Client: The target is enterobactin synthetase component F: MALAYALRERGVQPGDSVAVALPRSVFLTLALHGIVEAGAAWLPLDTGYPDDRLRMMLEDAQPKLLITTQAQLARFHDIPGMEYLCYSQPLTGQ

The starting antibody Fv, numbered sequentially along its heavy (HC) and light (LC) chains, is: VH: QVQLQQSGADLVRPGASVKLSCTASGFTYKHLEFHWVKQRPEQGLEWIGRIYLYNGVTKYAPKFQDKATLTADTSSNTAYLQLSSLTSEDTAVYYCGRKDTQISWGQGTTLTVSS VL: DIVMTQSQKLMSTSVGDRVSITCKASQIVDFYLAWYQQKPGQSPKPLIYLAKFRSTGVPDRFTGSGSGTDFTLTINNVQSDDLADYFCLQTFSAVSTFGAGTKLELK

The two are predicted to dock like this:
């Protein structure tokens, strides 16, 4: 799966955790499958929470990487030590 | 704030090996990465590789795969760059960097390889 | 390896000018692009990360733009303190690569 490969390329190792800040959609489900396929655990973040709450969750959990969208990156770009993966194009469905 | 202190300048003979060090102090993060860069006199920057402190996993630029060995010591927050089979082409300043929001570099270590 | 091309090795400018330094990747690197400033005898200093965000302490006359393969560092109202070498770095691949650099000088 392309997502699992991308996670490994960005340094995700088995046993790491990966945070997900995506809207509720099929993308969230695909992200979960990709994280599990990479051997990692996932941490779901509700994008509806305030920025300071999401930052505190990330600072406490210290995941290896955050999967998000480019729109959401403006909220998270300055978290120390955080690696990011954005979907540059959403998956399209029928 | 994480601060970096690199080992002092070194003068070595061709054919020898050397081990350069880079120690992080201050606040650190679980997934702290150390990066190493070479800069020959009046030339650009060449990325050598990176190592994660927490698990020791490395990645090297292909050019340096047989020249450089990266290691780390978690108990002292220190990363090491070992260079083998030194030649005059290895004469350079070597920077270590750590990644938080971006890579910030240490003061550099000058290595001179001379007969 | 992803090749980062800074097509201009040397740019001459005057104090007060607006300068644009470009960096082109041989393949898509999304937004994983950083800019560094280096003065003689000094370590590289971070300027821009994730293509467009200024590092702490960087004046707002430095701006980064672009995504994908084409990136630009713009310096508005150039000051004499801005005369330096400028490098781009991609971190999209697990193997990072620098551009060859662009030297900014007066006149």

Consultant: Every structure and binding outcome here is predicted from a modeled interface, not measured.

Client: The first variant has tyrosine in place of HC His31, leucine in place of HC Val57, glutamine in place of LC Phe53 and tryptophan in place of LC Phe92. On the target, the histidine touches Gln62, Pro63 and Lys64, and the others touch Gln13, His77 and Arg10, respectively.

Consultant: It is predicted to bind worse, in a different pose. HC Tyr31 meets target Leu73, His77 and Tyr84, previously LC territory, while HC Leu57 moves to target Glu83 and LC Gln53 to target Pro90. The larger rings may favor another docking arrangement. The start remains the working design.

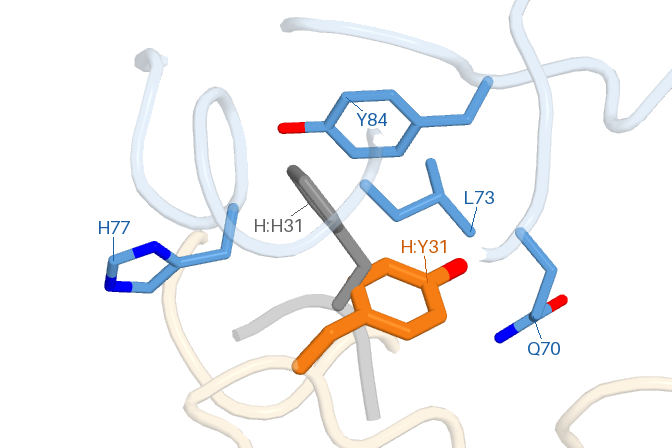
Tyrosine (orange) in place of HC His31 (gray, overlaid on the new pose), with target Leu73, His77 and Tyr84 (blue). Throughout, dashed lines are the polar contacts of just the one model drawn; only those that persist from model to model count as bonds in the text.

Client: What about glutamine in place of HC His31, which hydrogen-bonds to target Gln62's backbone, and leucine in place of LC Phe53, which rests on target His77?

Consultant: The pair is predicted to weaken binding greatly, and no reliable pose emerges. Either lost ring may supply important packing.

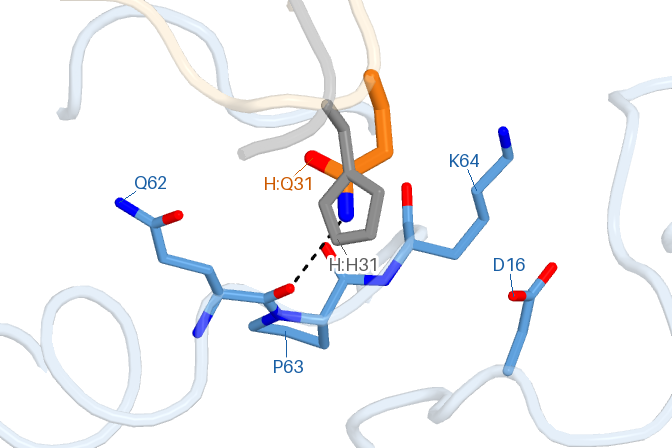
Glutamine in place of HC His31, with target Gln62, Pro63 and Lys64.

Client: Next is leucine in place of LC Asp30, which has no steady contact, and methionine in place of LC Tyr49, a framework residue that packs against and hydrogen-bonds to target His77.

Consultant: This is computed to be unfavorable. The leucine finds no partner, and the methionine keeps the packing but loses the hydrogen bond, suggesting that tyrosine's hydroxyl is useful.

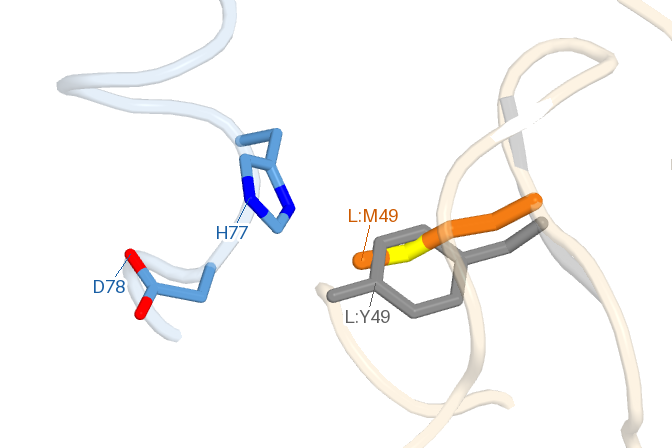
Methionine in place of LC Tyr49, with target His77 and Asp78.

Client: Consider glutamate in place of HC Tyr54, asparagine in place of HC Lys99, lysine in place of LC Asp30 and threonine in place of LC Tyr49. The tyrosines hydrogen-bond to target Asp16 and His77, respectively, and HC Lys99 salt-bridges target Glu83.

Consultant: Predicted binding is far worse, without a dependable pose. Glutamate may repel target Asp16, though several polar contacts are at stake together.

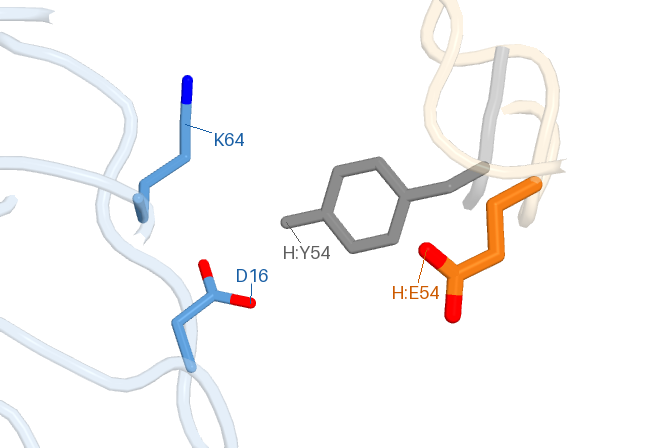
Glutamate in place of HC Tyr54, overlaid on the earlier pose, with target Asp16 and Lys64.

Client: And lysine in place of HC Tyr54, target Asp16's partner, with leucine in place of LC Tyr32 and tyrosine in place of LC Leu50? LC Tyr32 touches target Arg10 and Tyr84; LC Leu50 touches target Leu73, His77 and Tyr84.

Consultant: These are predicted to impair binding severely. The pose is uncertain, so crowding at LC position 50 is only a guess.

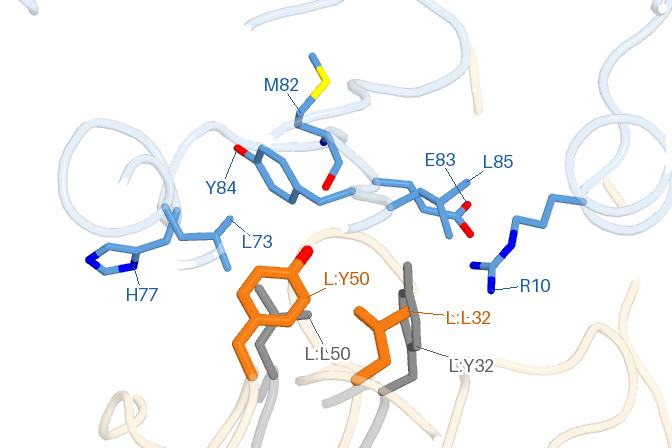
Tyrosine in place of LC Leu50 and leucine in place of LC Tyr32, with target Arg10, Leu73, His77 and Tyr84.

Client: Another has glutamine in place of HC His31, histidine in place of HC Glu33 and valine in place of LC Tyr32. The originals lie by target Gln62, the like-charged Glu83 and Tyr84, respectively.

Consultant: It is predicted to bind much worse. Glutamine keeps the bond to target Gln62's backbone, but histidine and valine only graze their neighbors, and hydrogen bonds to target Asp16 and Arg10 disappear elsewhere. Valine may be too short to pack well.

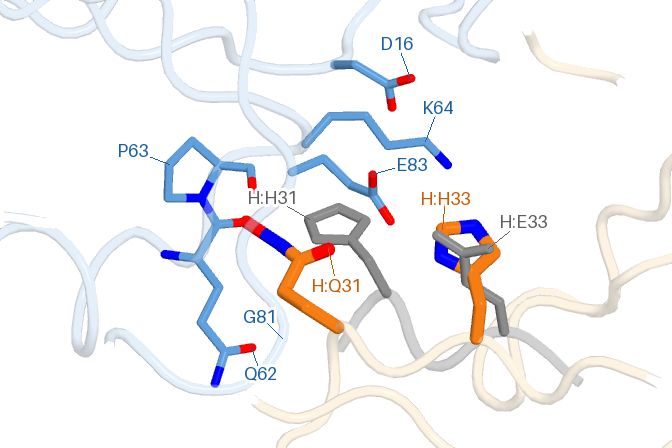
Glutamine in place of HC His31 and histidine in place of HC Glu33, with target Gln62 and Glu83.

Client: What of asparagine in place of HC Thr101, which lies against target Asp78 and Ile79, plus serine in place of LC Phe53, on target His77?

Consultant: That is computed to be strongly unfavorable, with no trustworthy pose. Small, polar serine plausibly cannot replace a ring against histidine.

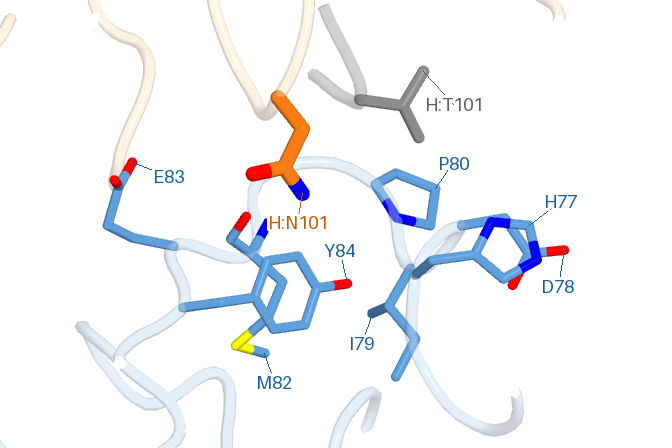
Asparagine in place of HC Thr101, overlaid on the earlier pose, with target Asp78 and Ile79.

Client: Take phenylalanine in place of LC Leu50, histidine in place of LC Phe53 and isoleucine in place of LC Thr91. The first two originals contact target His77; the threonine's backbone hydrogen-bonds to target Arg10.

Consultant: Binding is predicted to weaken sharply, and the antibody cannot be placed reliably. A ring may again fit poorly at LC position 50, but that effect is not isolated.

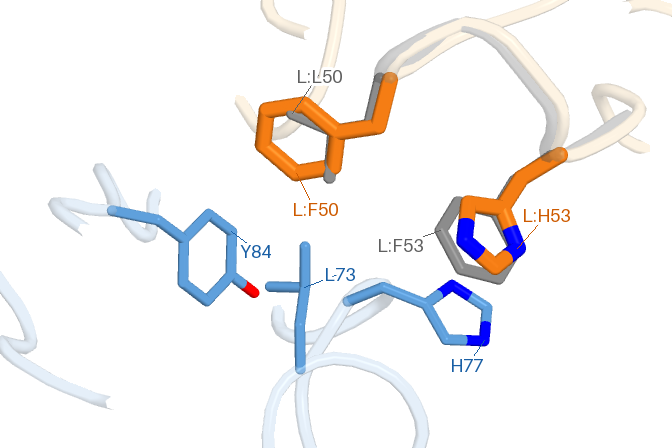
Phenylalanine in place of LC Leu50 and histidine in place of LC Phe53, overlaid on the earlier pose, with target Leu73, His77 and Tyr84.

Client: How about glycine in place of HC Tyr52, and leucine in place of both HC Asp100 and LC Phe53? The tyrosine covers target Gly11 and Lys64, the aspartate pairs backbones with target Gly81, and the phenylalanine meets target His77.

Consultant: This variant is predicted to bind far worse. No clear pose results; removing two aromatic rings probably costs packing.

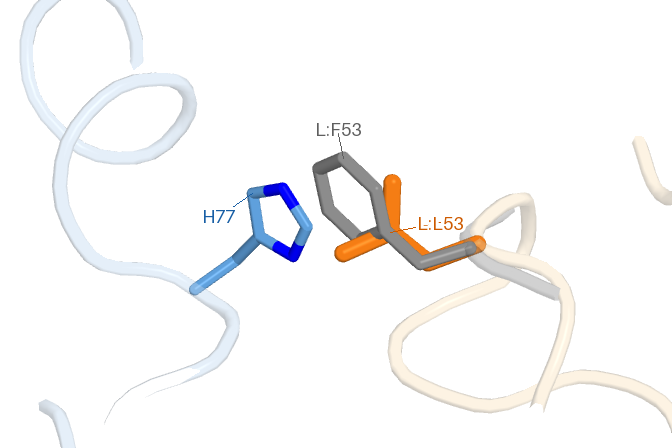
Leucine in place of LC Phe53, overlaid on the earlier pose, with target His77.

Client: Next come glutamine in place of HC Glu33, near target Glu83, and tyrosine in place of LC Phe53, on target His77. They accompany valine in place of LC Leu33 and alanine in place of LC Ser55, positions without steady contacts.

Consultant: Together they are predicted to improve binding, and all four enter the working design. HC Gln33 hydrogen-bonds to target Glu83, and LC Tyr53 keeps the ring packing. The other two stay out of contact, and packing against target Gly11 and Gln13 is lost. Turning charge repulsion into a hydrogen bond is the likeliest benefit, though not an isolated one.

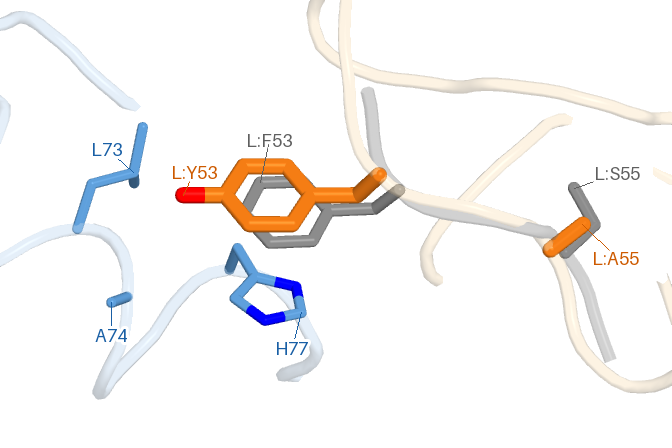
Tyrosine in place of LC Phe53 and alanine in place of LC Ser55, with target Leu73, Ala74 and His77.

Client: Then leucine in place of HC Gln33, alanine in place of LC Leu50, and phenylalanine in place of both HC Tyr52 and LC Tyr53? The HC residues contact target Glu83 and Lys64; both LC residues touch target His77.

Consultant: The set is computed to be highly unfavorable, leaving the pose unresolved. Stripping polar groups and shortening a hydrophobic side chain could both contribute.

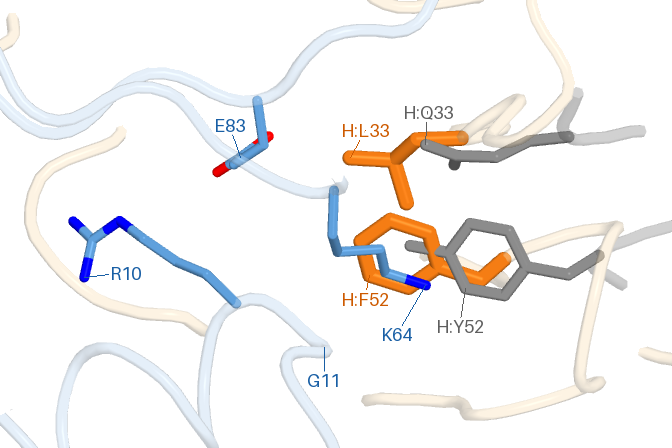
Phenylalanine in place of HC Tyr52 and leucine in place of HC Gln33, with target Lys64 and Glu83.

Client: Consider aspartate in place of HC Asn55, asparagine in place of HC Lys99 and lysine in place of HC Thr101. On the target, the originals respectively graze Gln13, salt-bridge Glu83 and rest against Asp78.

Consultant: This is predicted to strengthen binding and becomes the working design. HC Asp55 salt-bridges target Lys64, despite nearby target Asp16, and HC Arg50 gains a hydrogen bond to target Glu9's backbone. The other two new residues make little contact. The gains apparently outweigh losses that include the old salt bridge and HC Tyr54's bond to target Asp16.

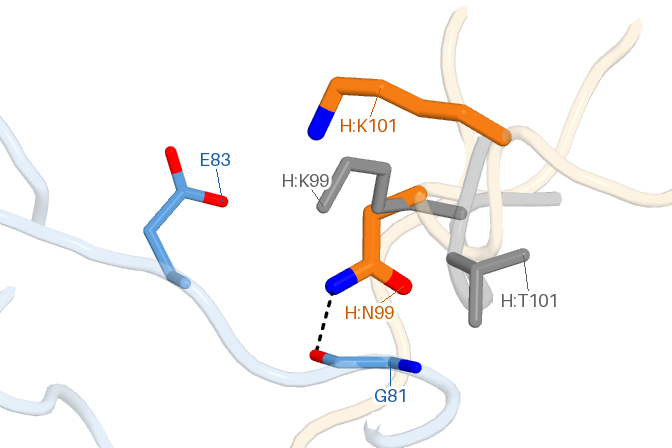
Lysine in place of HC Thr101 and asparagine in place of HC Lys99, originals overlaid on the new pose, with target Gly81 and Glu83.

Client: What about methionine in place of HC Val57, phenylalanine in place of HC Asp100 and glutamate in place of LC Ser93? The originals touch target Gln13, Pro80 and, faintly, Arg10.

Consultant: Predicted binding is worse. Those contacts persist, and HC Phe100 pairs backbones with target Gly81, but HC Arg50 loses target Glu9 and HC Tyr52 loses target Gly11. The cost may be indirect, since the local contacts don't explain it.

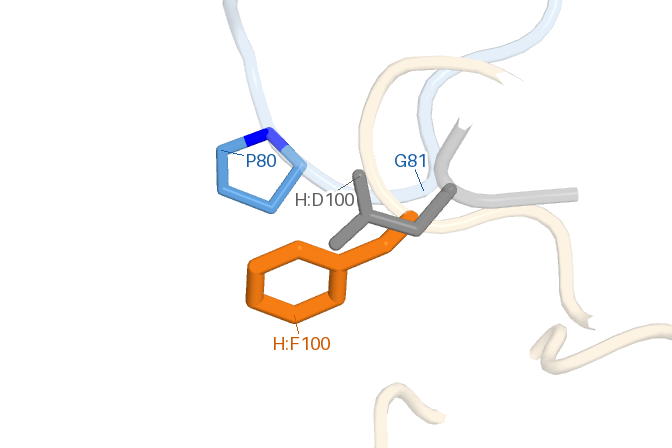
Phenylalanine in place of HC Asp100, with target Pro80 and Gly81.

Client: And arginine in place of LC Tyr53, on target His77, with tryptophan in place of LC Phe92, whose backbone hydrogen-bonds to target Arg10?

Consultant: They are predicted to impair binding greatly, with no credible pose. Losing the ring beside the histidine or adding tryptophan's bulk could be responsible.

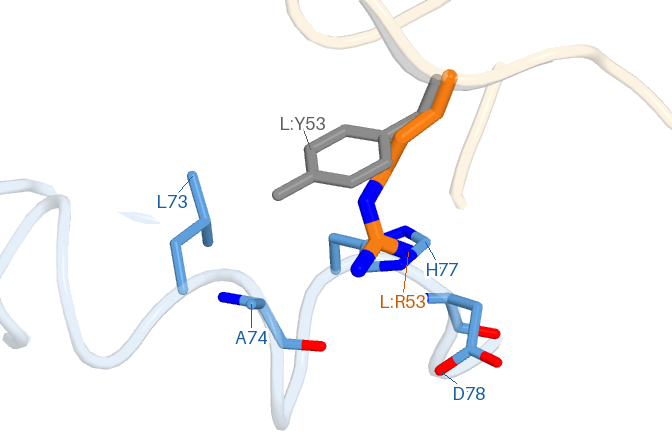
Arginine in place of LC Tyr53, overlaid on the earlier pose, with target His77 and Asp78.

Client: How does leucine fare in place of both LC Tyr32, now hydrogen-bonded to target Cys86's backbone, and LC Ala51, which lacks a steady contact?

Consultant: The pair is computed to be favorable and joins the working design. LC Leu32 packs against target Tyr84, while LC Leu51 brushes target Gln70. LC Asp30, Phe31 and Tyr53 gain packing with target Cys86, Thr69 and Leu73, respectively, suggesting a closer fit across this patch.

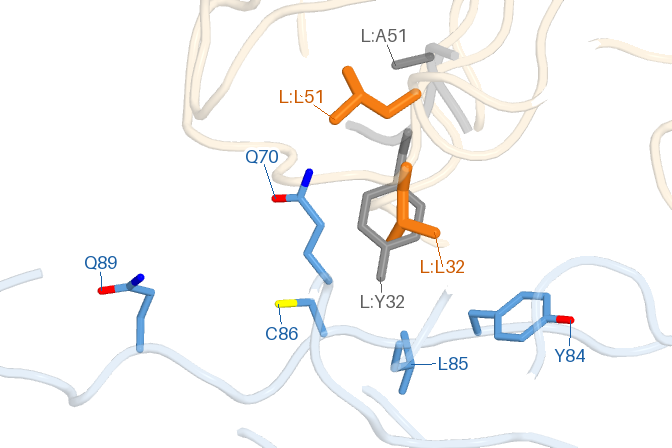
Leucine in place of LC Tyr32 and LC Ala51, with target Gln70, Tyr84 and Cys86.

Client: Take asparagine in place of HC Tyr52, isoleucine in place of both HC Lys59 and LC Phe31, and lysine in place of LC Phe92. The tyrosine contacts target Arg10, Lys64 and Glu83, and HC Lys59 salt-bridges target Glu9. LC Phe31 spans target Thr68 to Gln70, Leu73 and Cys86; LC Phe92's backbone bonds to target Arg10.

Consultant: These substitutions are predicted to weaken binding. HC Asn52 scarcely reaches target Lys64, HC Ile59 trades the salt bridge for packing against target Arg10, and LC Ile31 covers less surface. LC Lys92 keeps the backbone bond. Lost reach and charge pairing probably outweigh a new salt bridge between HC Arg50 and target Glu83.

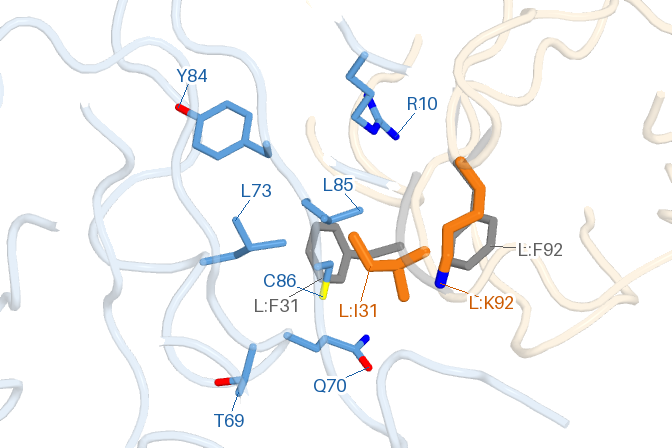
Isoleucine in place of LC Phe31 and lysine in place of LC Phe92, with target Arg10, Gln70, Leu73 and Cys86.

Client: Which design is best overall?

Consultant: The working design, with HC Gln33, Asp55, Asn99 and Lys101, and LC Leu32, Val33, Leu51, Tyr53 and Ala55. It is predicted to bind far better than the start, with a confidently modeled interface: VH: QVQLQQSGADLVRPGASVKLSCTASGFTYKHLQFHWVKQRPEQGLEWIGRIYLYDGVTKYAPKFQDKATLTADTSSNTAYLQLSSLTSEDTAVYYCGRNDKQISWGQGTTLTVSS VL: DIVMTQSQKLMSTSVGDRVSITCKASQIVDFLVAWYQQKPGQSPKPLIYLLKYRATGVPDRFTGSGSGTDFTLTINNVQSDDLADYFCLQTFSAVSTFGAGTKLELK

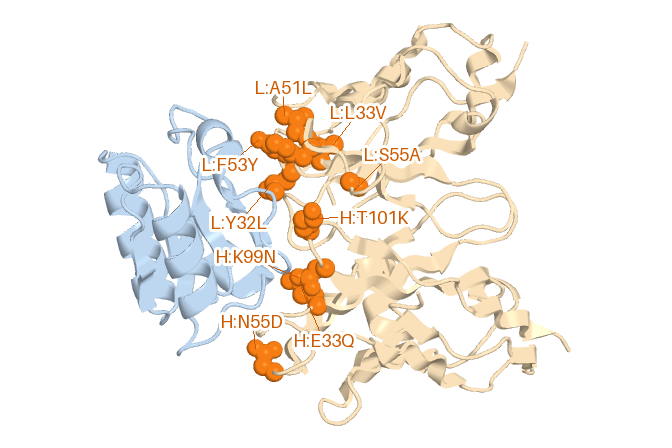
The final complex, with the target pale blue, the binder pale orange and side chains differing from the start as orange spheres.

Client: What does this target want from a binder?

Consultant: The predictions favor hydrophobic LC packing over target Leu73, His77, Tyr84 and Cys86: aromatic rings at LC positions 31 and 53, leucines at 32 and 50, and a hydrogen-bonding tyrosine at 49. The backbone of LC positions 91 to 93 holds target Arg10.

On the HC, they favor polar partners: His31 for target Gln62's backbone, neutral Gln33 and Tyr52 for target Glu83, Asp55 for target Lys64, and Lys59 for target Glu9.

They argue against an acid at HC position 33, shrinking HC Tyr52, a ring or alanine at LC position 50, and straying from phenylalanine or tyrosine at LC position 53. Because the substitutions all come in groups, each single-position preference remains an inference.